Client: The target is the DUF2969 domain-containing protein from Lactobacillus. Its sequence is: MSRNQENIGIEVNELSGRRVPTWEVVIPKKRQIGLIEQVDGKFRVTSSKSKNVMFAKSLDAGINDLLAYFTLHEK
The binder is a nanobody, numbered sequentially from its first residue, and it starts as: EVQLAESGGGLVEPGGSLRLSCAASGRAVSDIVMGWGRQAPGKQRELVATILRSGGTEYVDSVKGRFTISRDNAKNTVYLQMNSLKPEDTAVYYCNALPMLGLTEARDSWGQGTQVTVSS

Modelled complex:
């Protein structure tokens, strides 16, 4: 393994009691980095800290976008 | 596994420009989040620009308007066009890839770096 690689664990939990299907995205030490909501056939991605909103075509793309935004702006 | 090779660094005067290149292999650059980071002496490595799988781009405030990240899918290469360079941009610049490994993991991957020095 290269010393220039690091795995980032991701926990994706579906939240109950929401008007639309909603998932929280959590990284180690129980840090919630955002939410993903399925709305009108799209995935609306909202960062926890900055409240930035992005749209993705799939759940996995939404998780990836959220992590990319977190690593750039919120670390 | 994604492999990353940076090039294009060098010495440039303040106000000058450089274009960095990152040749990727193992994965298509259109299928992964790519980015550029930098590490100045005595500082932690920091991301400065990201290009999403959708093609959307994001920048930290300190480079916004001066740096542009882009990609050429046919060459499997990502670029960083750096304009209006300042001495504080001096750093080793690293290409970054952030592929997902299923839904429960991402692998934050960095190249070996290319030196950019902005000095009169």
């Amino acid at each position: 393994m290269s010393r220039n690689q690091e795995n980032i664990g991701i926990e994706v939990n579906e939240l109950s009691g929401r008007r639309v299907p909603t998932w929280e995205v959590v990284i180690p030490k129980k840090r919630q980095i955002g939410l993903i909501e399925q709305v009108d056939g799209k995935f609306r991605v909202t960062s926890s800290k900055s409240k930035n909103v992005m749209f993705a075509k799939s759940l996995d793309a939404g998780i990836n976008d959220l992590l990319a935004y977190f690593t750039l702006h919120e670390k | 596994e994604v492999q990353l090779a940076e090039s294009g660094g060098g010495l440039v005067e303040p106000g000058g420009s450089l274009r960095l290149s990152c040749a990727a292999s193992g994965r298509a650059v259109s299928d992964i989040v790519m980015g550029w980071g930098r590490q100045a002496p005595g500082k932690q490595r920091e991301l400065v620009a990201t290009i999403l799988r959708s093609g959307g781009t994001e920048y930290v405030d300190s480079v916004k308007g001066r740096f542009t990240i882009s990609r050429d899918n046919a060459k499997n290469t990502v670029y960083l066009q750096m304009n209006s360079l300042k001495p504080e941009d001096t750093a080793v610049y690293y290409c970054n890839a952030l592929p997902m490994l299923g839904l429960t993991e991402a692998r934050d991957s960095w190249g070996q770096g290319t030196q950019v020095t902005v000095s009169s």
Structures and outcomes here are all computed; "better" and "worse" reflect predicted interface scores, not measured affinities.

Client: The first variant is E105D, in CDR3. In the starting design, Glu105 hydrogen-bonds to the target's Asn7 and packs against it. What does Asp do there?

Consultant: It is far inferior by the score, so the starting design remains the running best. No reliable pose emerges, so the new contacts can't be read. Asp keeps the negative charge but is shorter, and probably can't reach Asn7 in the same way.

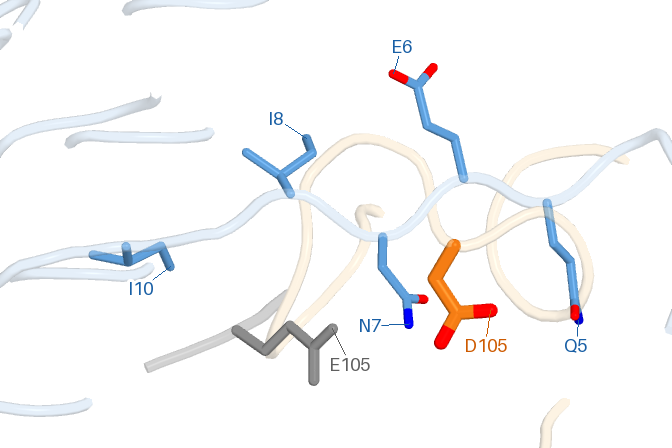
Close-up of E105D laid onto the earlier design's pose, with the old side chain gray, the new one orange and the target's Gln5, Glu6, Asn7, Ile8 and Ile10 blue. Dashes in these pictures mark polar contacts in a single prediction; only those that persist from model to model count as bonds in the text.

Client: Next is L52W, in CDR2. Leu52 packs on the target's Asp65. Does a larger, aromatic side chain suit that spot?

Consultant: The substitution is expected to hurt badly, and the running best stands. The model gives no trustworthy placement for Trp52. A likely reason is size: Trp is much bulkier than Leu, and the space beside Asp65 may not admit it.

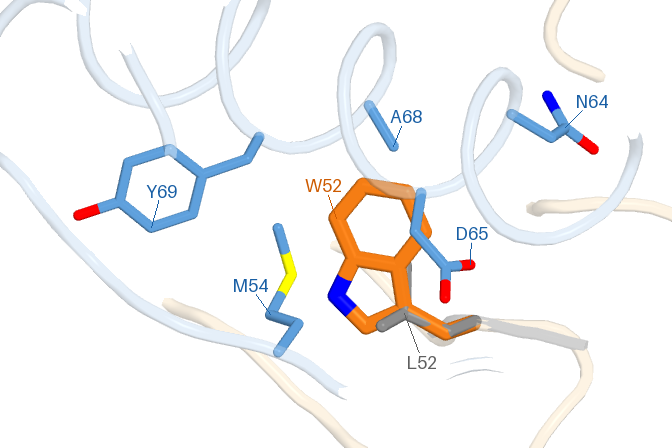
Close-up of L52W laid onto the earlier design's pose, with the target's Met54, Asn64, Asp65, Ala68 and Tyr69.

Client: Now S109H, near the end of CDR3. Ser109 only grazes the target's Asn4 and Gln5. What happens with His?

Consultant: Predicted affinity is lower, so Ser109 stays. His109 does pack on the target's Gln5, which is more contact than Ser makes. The contacts therefore don't explain the loss.

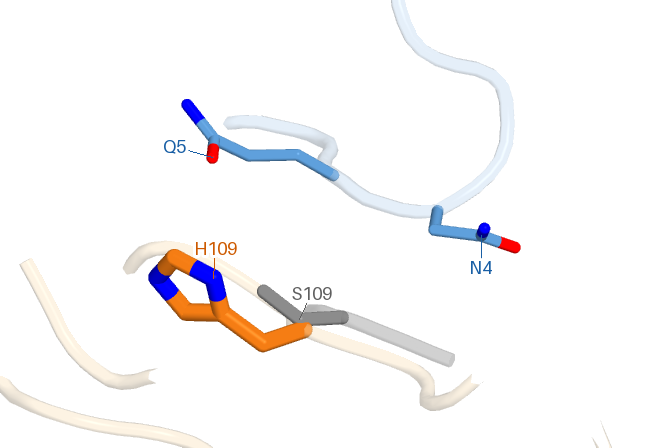
Close-up of S109H, with the target's Asn4 and Gln5.

Client: At the same position, consider S109A. It starts from the same slight touch on the target's Asn4 and Gln5, but trades the hydroxyl for a plain methyl group.

Consultant: This variant is also inferior by the score, and the running best doesn't change. Ala109 packs on Gln5, yet the design still slips. Again, the listed contacts offer no explanation.

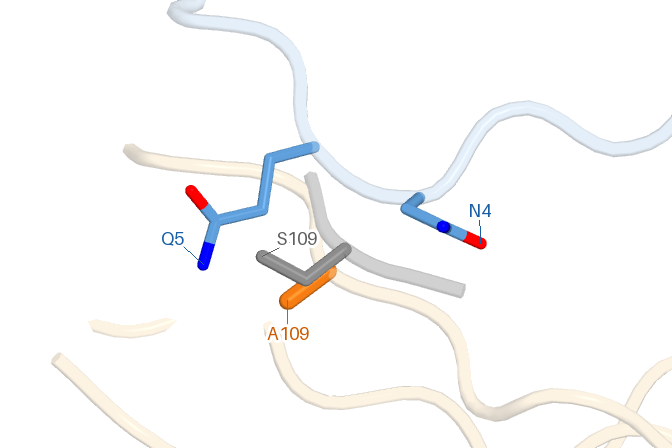
Close-up of S109A, with the target's Asn4 and Gln5.

Client: Back in CDR2, the substitution is E58Y. Glu58 packs on the target's Tyr69 and hydrogen-bonds to its His73. Could Tyr take over?

Consultant: It is expected to reduce affinity sharply, so Glu58 is kept. The prediction doesn't settle on a dependable pose. Tyr lacks the negative charge that Glu places near His73, and it is bulkier; either could plausibly be the problem.

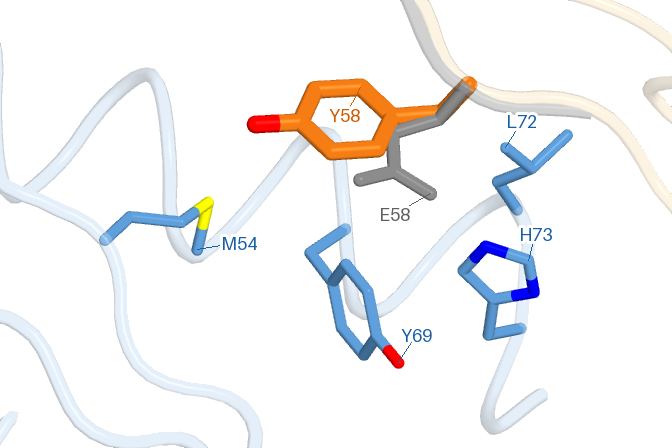
Close-up of E58Y laid onto the earlier design's pose, with the target's Met54, Tyr69, Leu72 and His73.

Client: G102S falls within CDR3, where Gly102 has no steady contact with the target. Does adding a small polar side chain matter?

Consultant: The variant is superior by the score and becomes the running best, so Ser102 is carried forward. Ser102 makes no steady target contact either. The benefit may be indirect: Ser is less flexible than Gly and could steady the loop, though the contacts can't confirm that.

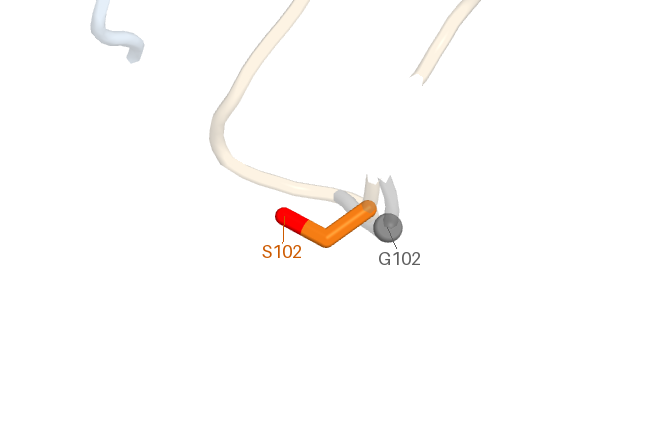
Close-up of G102S, with no target residue close enough to be drawn.

Client: With Ser102 in place, the next variant is A106N, also in CDR3. Ala106 pairs backbone to backbone with the target's Ile8. Can Asn sit there?

Consultant: Predicted affinity is much lower, and Ala106 stays. There is no pose firm enough to show what Asn106 touches. Asn also has a backbone that could pair, so the trouble probably lies in its larger, polar side chain.

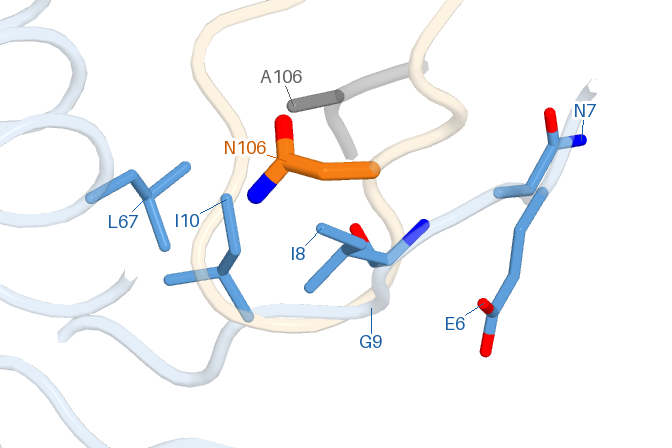
Close-up of A106N laid onto the earlier design's pose, with the target's Glu6, Asn7, Ile8, Gly9, Ile10 and Leu67.

Client: A28T is in CDR1. Ala28 has no steady contact with the target. Does Thr bring anything?

Consultant: The score is about the same, so the substitution isn't adopted. Thr28 has no steady target contact either. That fits a position lying outside the working interface.

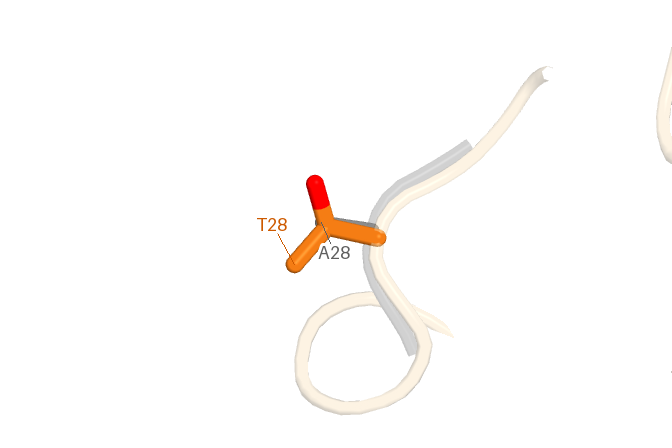
Close-up of A28T, with no target residue close enough to be drawn.

Client: L98S is at the start of CDR3. Leu98's backbone hydrogen-bonds to the target's Asn64, while its side chain packs on Leu67 and Ala68. What if that side chain becomes small and polar?

Consultant: It is expected to hurt a great deal, and the running best keeps Leu98. No pose is reliable enough to list new contacts. Ser has little to offer the nonpolar Leu67 and Ala68, so lost hydrophobic packing is the likely cause.

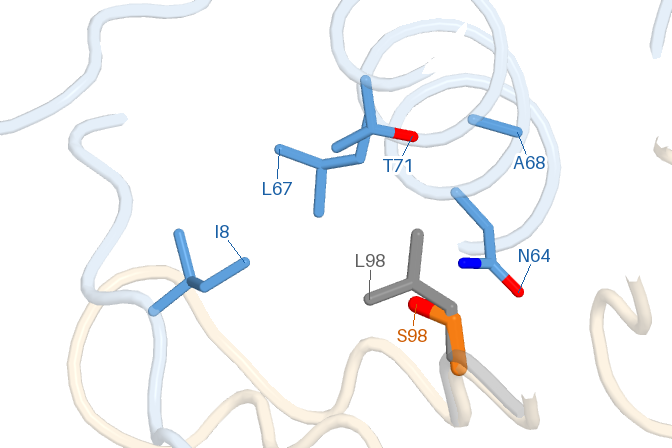
Close-up of L98S laid onto the earlier design's pose, with the target's Ile8, Asn64, Leu67, Ala68 and Thr71.

Client: Returning to position 109, take S109E. Ser109 still just brushes the target's Asn4 and Gln5. Does a longer, negatively charged side chain change that?

Consultant: Hardly: the variant is level with the running best, which stays as it is. Glu109 has the same marginal touch on Asn4 and Gln5. With contacts unchanged, a flat result is unsurprising.

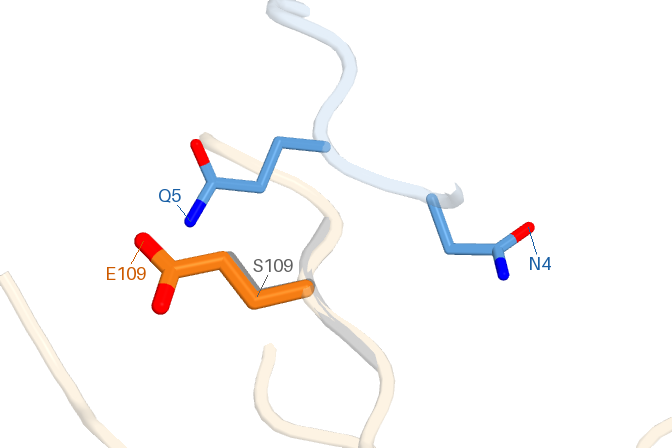
Close-up of S109E, with the target's Asn4 and Gln5.

Client: And S109P, at that same lightly touching position? Its neighbors, Asp108 and Trp110, pair through their backbones with the target's Glu6 and Asn4.

Consultant: S109P is far inferior by the score, so Ser109 remains. The model finds no convincing pose. Pro is rigid and lacks the backbone N-H of other residues, so it may disturb the chain that holds those neighboring pairings.

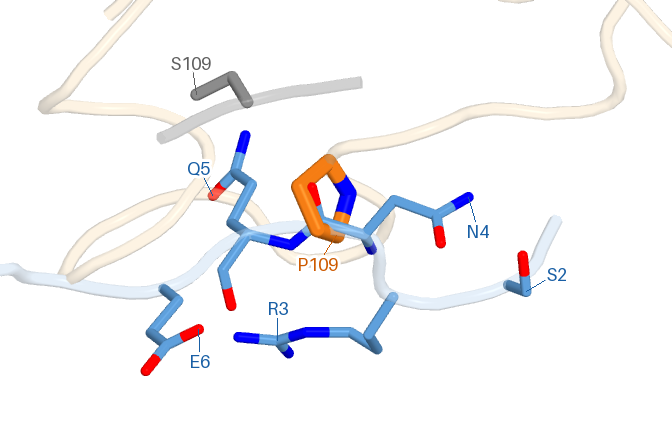
Close-up of S109P laid onto the earlier design's pose, with the target's Ser2, Arg3, Asn4, Gln5 and Glu6.

Client: P99V is early in CDR3. Pro99 makes no steady target contact. What follows from replacing it with Val?

Consultant: The substitution is expected to enhance affinity, and the running best now carries Val99 as well as Ser102. Val99 itself barely meets the target's Asn64. Elsewhere, the binder's Arg53 gains packing and a hydrogen bond with Asn64, plus a hydrogen bond from its backbone to Asp65, while Leu47 loses its packing on Leu72. Relieving Pro's rigidity may let the binder settle better, but that is only an inference.

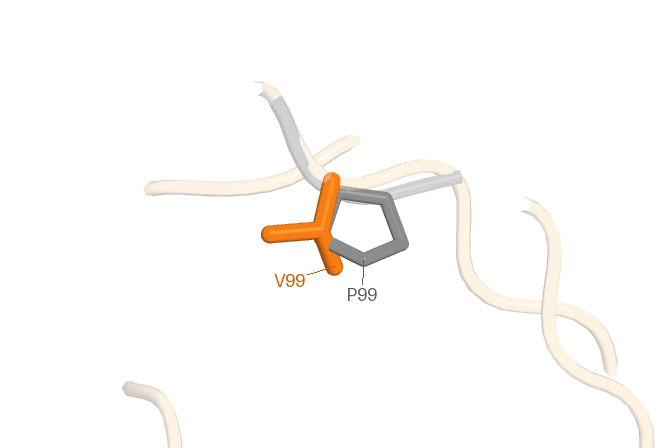
Close-up of P99V, with no target residue close enough to be drawn.

Client: On that design, try Y59N in CDR2. Tyr59 has only faint contact with the target's Leu72 and His73. Is its aromatic ring needed?

Consultant: It seems to be, since the variant is inferior by the score and Tyr59 is retained. Asn59 touches the same two residues just as faintly. The differences are nearby: the backbones of Arg53 and Ser54 lose their hydrogen bonds to Asp65, and Glu58 no longer packs on Tyr69, although Leu47 regains Leu72. Perhaps the bulky ring helps support CDR2.

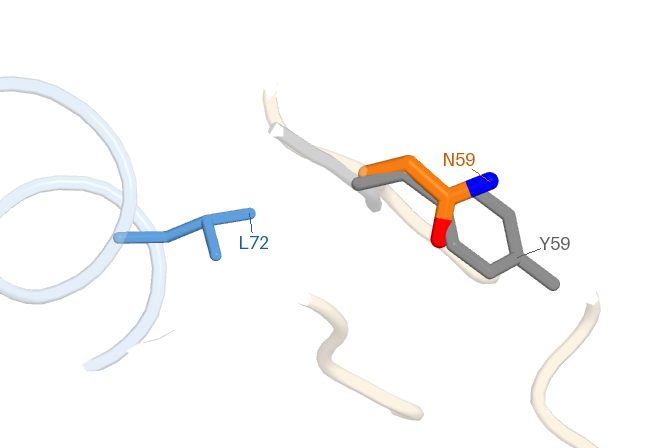
Close-up of Y59N, with the target's Leu72.

Client: R53Y targets a busy CDR2 residue. Arg53 forms a salt bridge with the target's Asp60, packs on Asp60, Ala61 and Asn64, and hydrogen-bonds to Asn64; its backbone also bonds to Asp65. How much of that can Tyr replace?

Consultant: Not enough: predicted affinity is far lower, and Arg53 stays. Tyr53 keeps the packing on Ala61 and the backbone bond to Asp65, but the salt bridge and the contacts with Asn64 are gone. New packing by Glu1 on Gln5 and Leu47 on Leu72 doesn't compensate. The missing positive charge beside Asp60 is the likeliest reason.

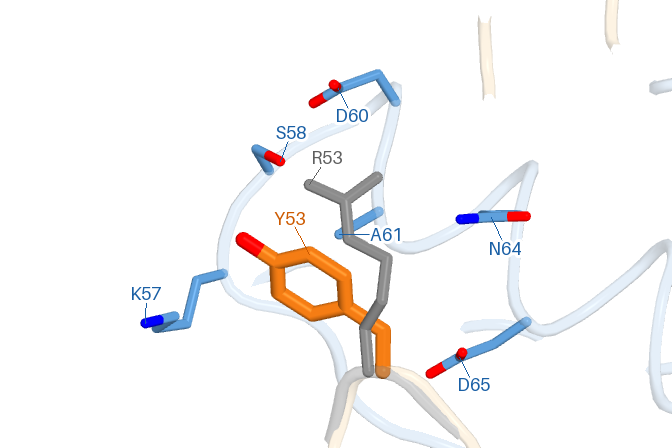
Close-up of R53Y, with the target's Lys57, Ser58, Asp60, Ala61, Asn64 and Asp65.

Client: In CDR3, R107T replaces an Arg that hydrogen-bonds to the target's Asn7. Can the shorter Thr serve?

Consultant: It is expected to reduce affinity, so Arg107 is kept. Thr107 only skims Gln5, Glu6 and Asn7, without the hydrogen bond, probably because it is too short. Farther off, Arg53 and Ser54 lose their backbone bonds to Asp65 and Glu58 its packing on His73, while Leu47 gains Leu72 and Leu103 gains Ile63.

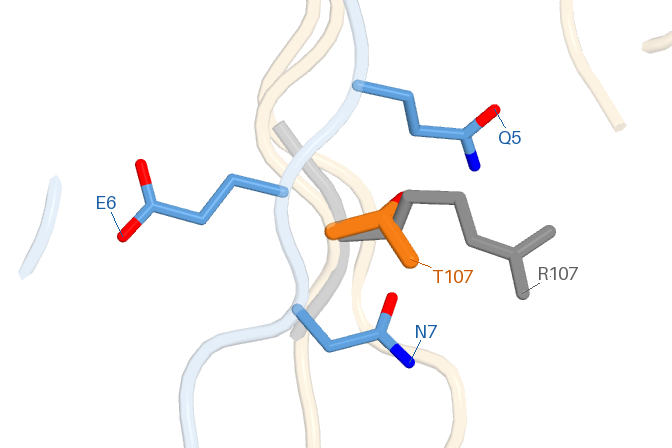
Close-up of R107T, with the target's Gln5, Glu6 and Asn7.

Client: Position 109 again, with S109T. Ser109 remains in slight contact with the target's Asn4 and Gln5, and Thr adds a methyl group while keeping the hydroxyl. Better, worse or neither?

Consultant: Neither; the score barely moves, and the running best is unchanged. Thr109 packs on Gln5, and Leu103 gains packing on Ile63. Evidently these small additions aren't worth much in the prediction.

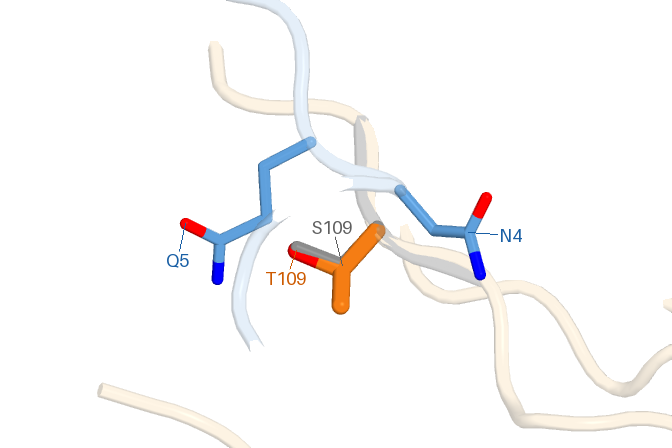
Close-up of S109T, with the target's Asn4 and Gln5.

Client: Then R53D, which puts a negative charge where Arg53 forms its salt bridge with the target's Asp60 and bonds to Asn64. What does the prediction say?

Consultant: R53D is greatly inferior by the score, and Arg53 stays. Only the backbone bond to Asp65 survives at this position. Ser54 loses its own bond to Asp65 and Glu58 its packing on His73; new packing by Glu1 on Gln5, Leu47 on Leu72 and Leu98 on Asn64 doesn't rescue the design. Asp53 would likely repel Asp60.

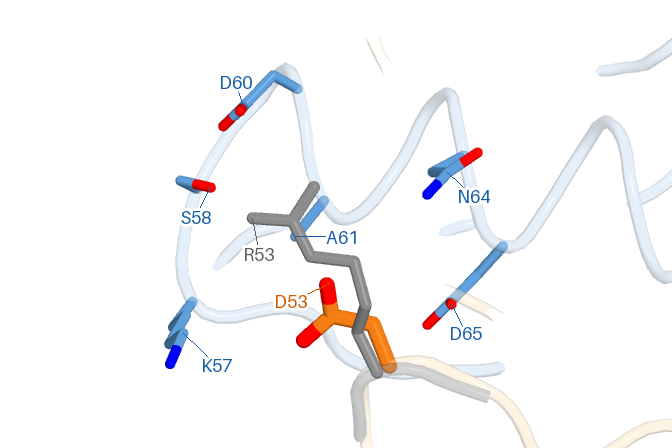
Close-up of R53D, with the target's Lys57, Ser58, Asp60, Ala61, Asn64 and Asp65.

Client: That completes the set. Which design comes out best overall?

Consultant: The one carrying G102S + P99V, which is far superior to the starting design by the score. Its sequence is: EVQLAESGGGLVEPGGSLRLSCAASGRAVSDIVMGWGRQAPGKQRELVATILRSGGTEYVDSVKGRFTISRDNAKNTVYLQMNSLKPEDTAVYYCNALVMLSLTEARDSWGQGTQVTVSS

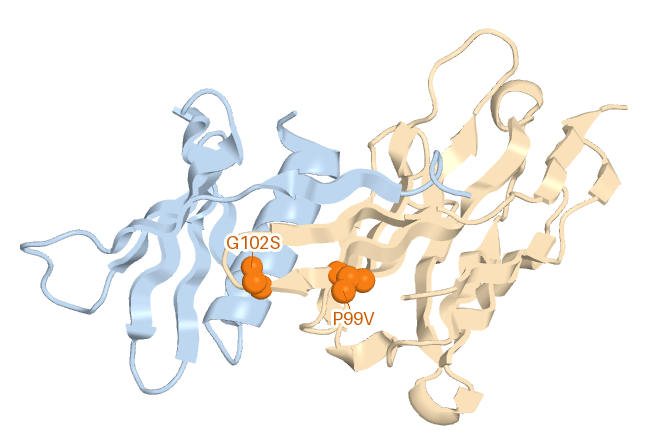
The whole final complex, with the target pale blue, the binder pale orange and the side chains that differ from the start shown as orange spheres.

Client: So what does this target want from a binder?

Consultant: The predictions favor a binder that serves two surfaces. Along the target's Asn4 to Ile10 stretch, CDR3 and the residue after it supply backbone pairing: Thr104 with Ile10, Ala106 with Ile8, Asp108 with Glu6 and Trp110 with Asn4. Keep position 106 small, as Asn is heavily penalized there, and keep Pro out of position 109. Other changes at 109 range from neutral (Glu, Thr) to harmful (His, Ala), so extra contact with Gln5 is no guide. At Asn7, the binder needs the full length of Glu105 and a long, hydrogen-bonding Arg107.

Client: And the helical surface?

Consultant: It wants nonpolar side chains alongside well-placed charges. Leu98 should stay greasy against Leu67 and Ala68. Val33, Met100 and Leu103 also pack in this region, but no substitution tests them. Arg53 needs its positive charge facing Asp60, since both Tyr and Asp fare far worse. Glu58 suits His73 better than Tyr does, Leu52 shouldn't grow to Trp, and Tyr59 is worth keeping despite its faint contact.

Client: What about residues that hardly touch the target?

Consultant: They can still matter. G102S and P99V are each favored in their own step, with P99V judged only when Ser102 is already present. Both probably act through the shape or steadiness of CDR3, which the contacts can't prove. A28T shows that a distant change can also do nothing. The predictions favor preserving the anchoring side chains and exploring the loop residues between them.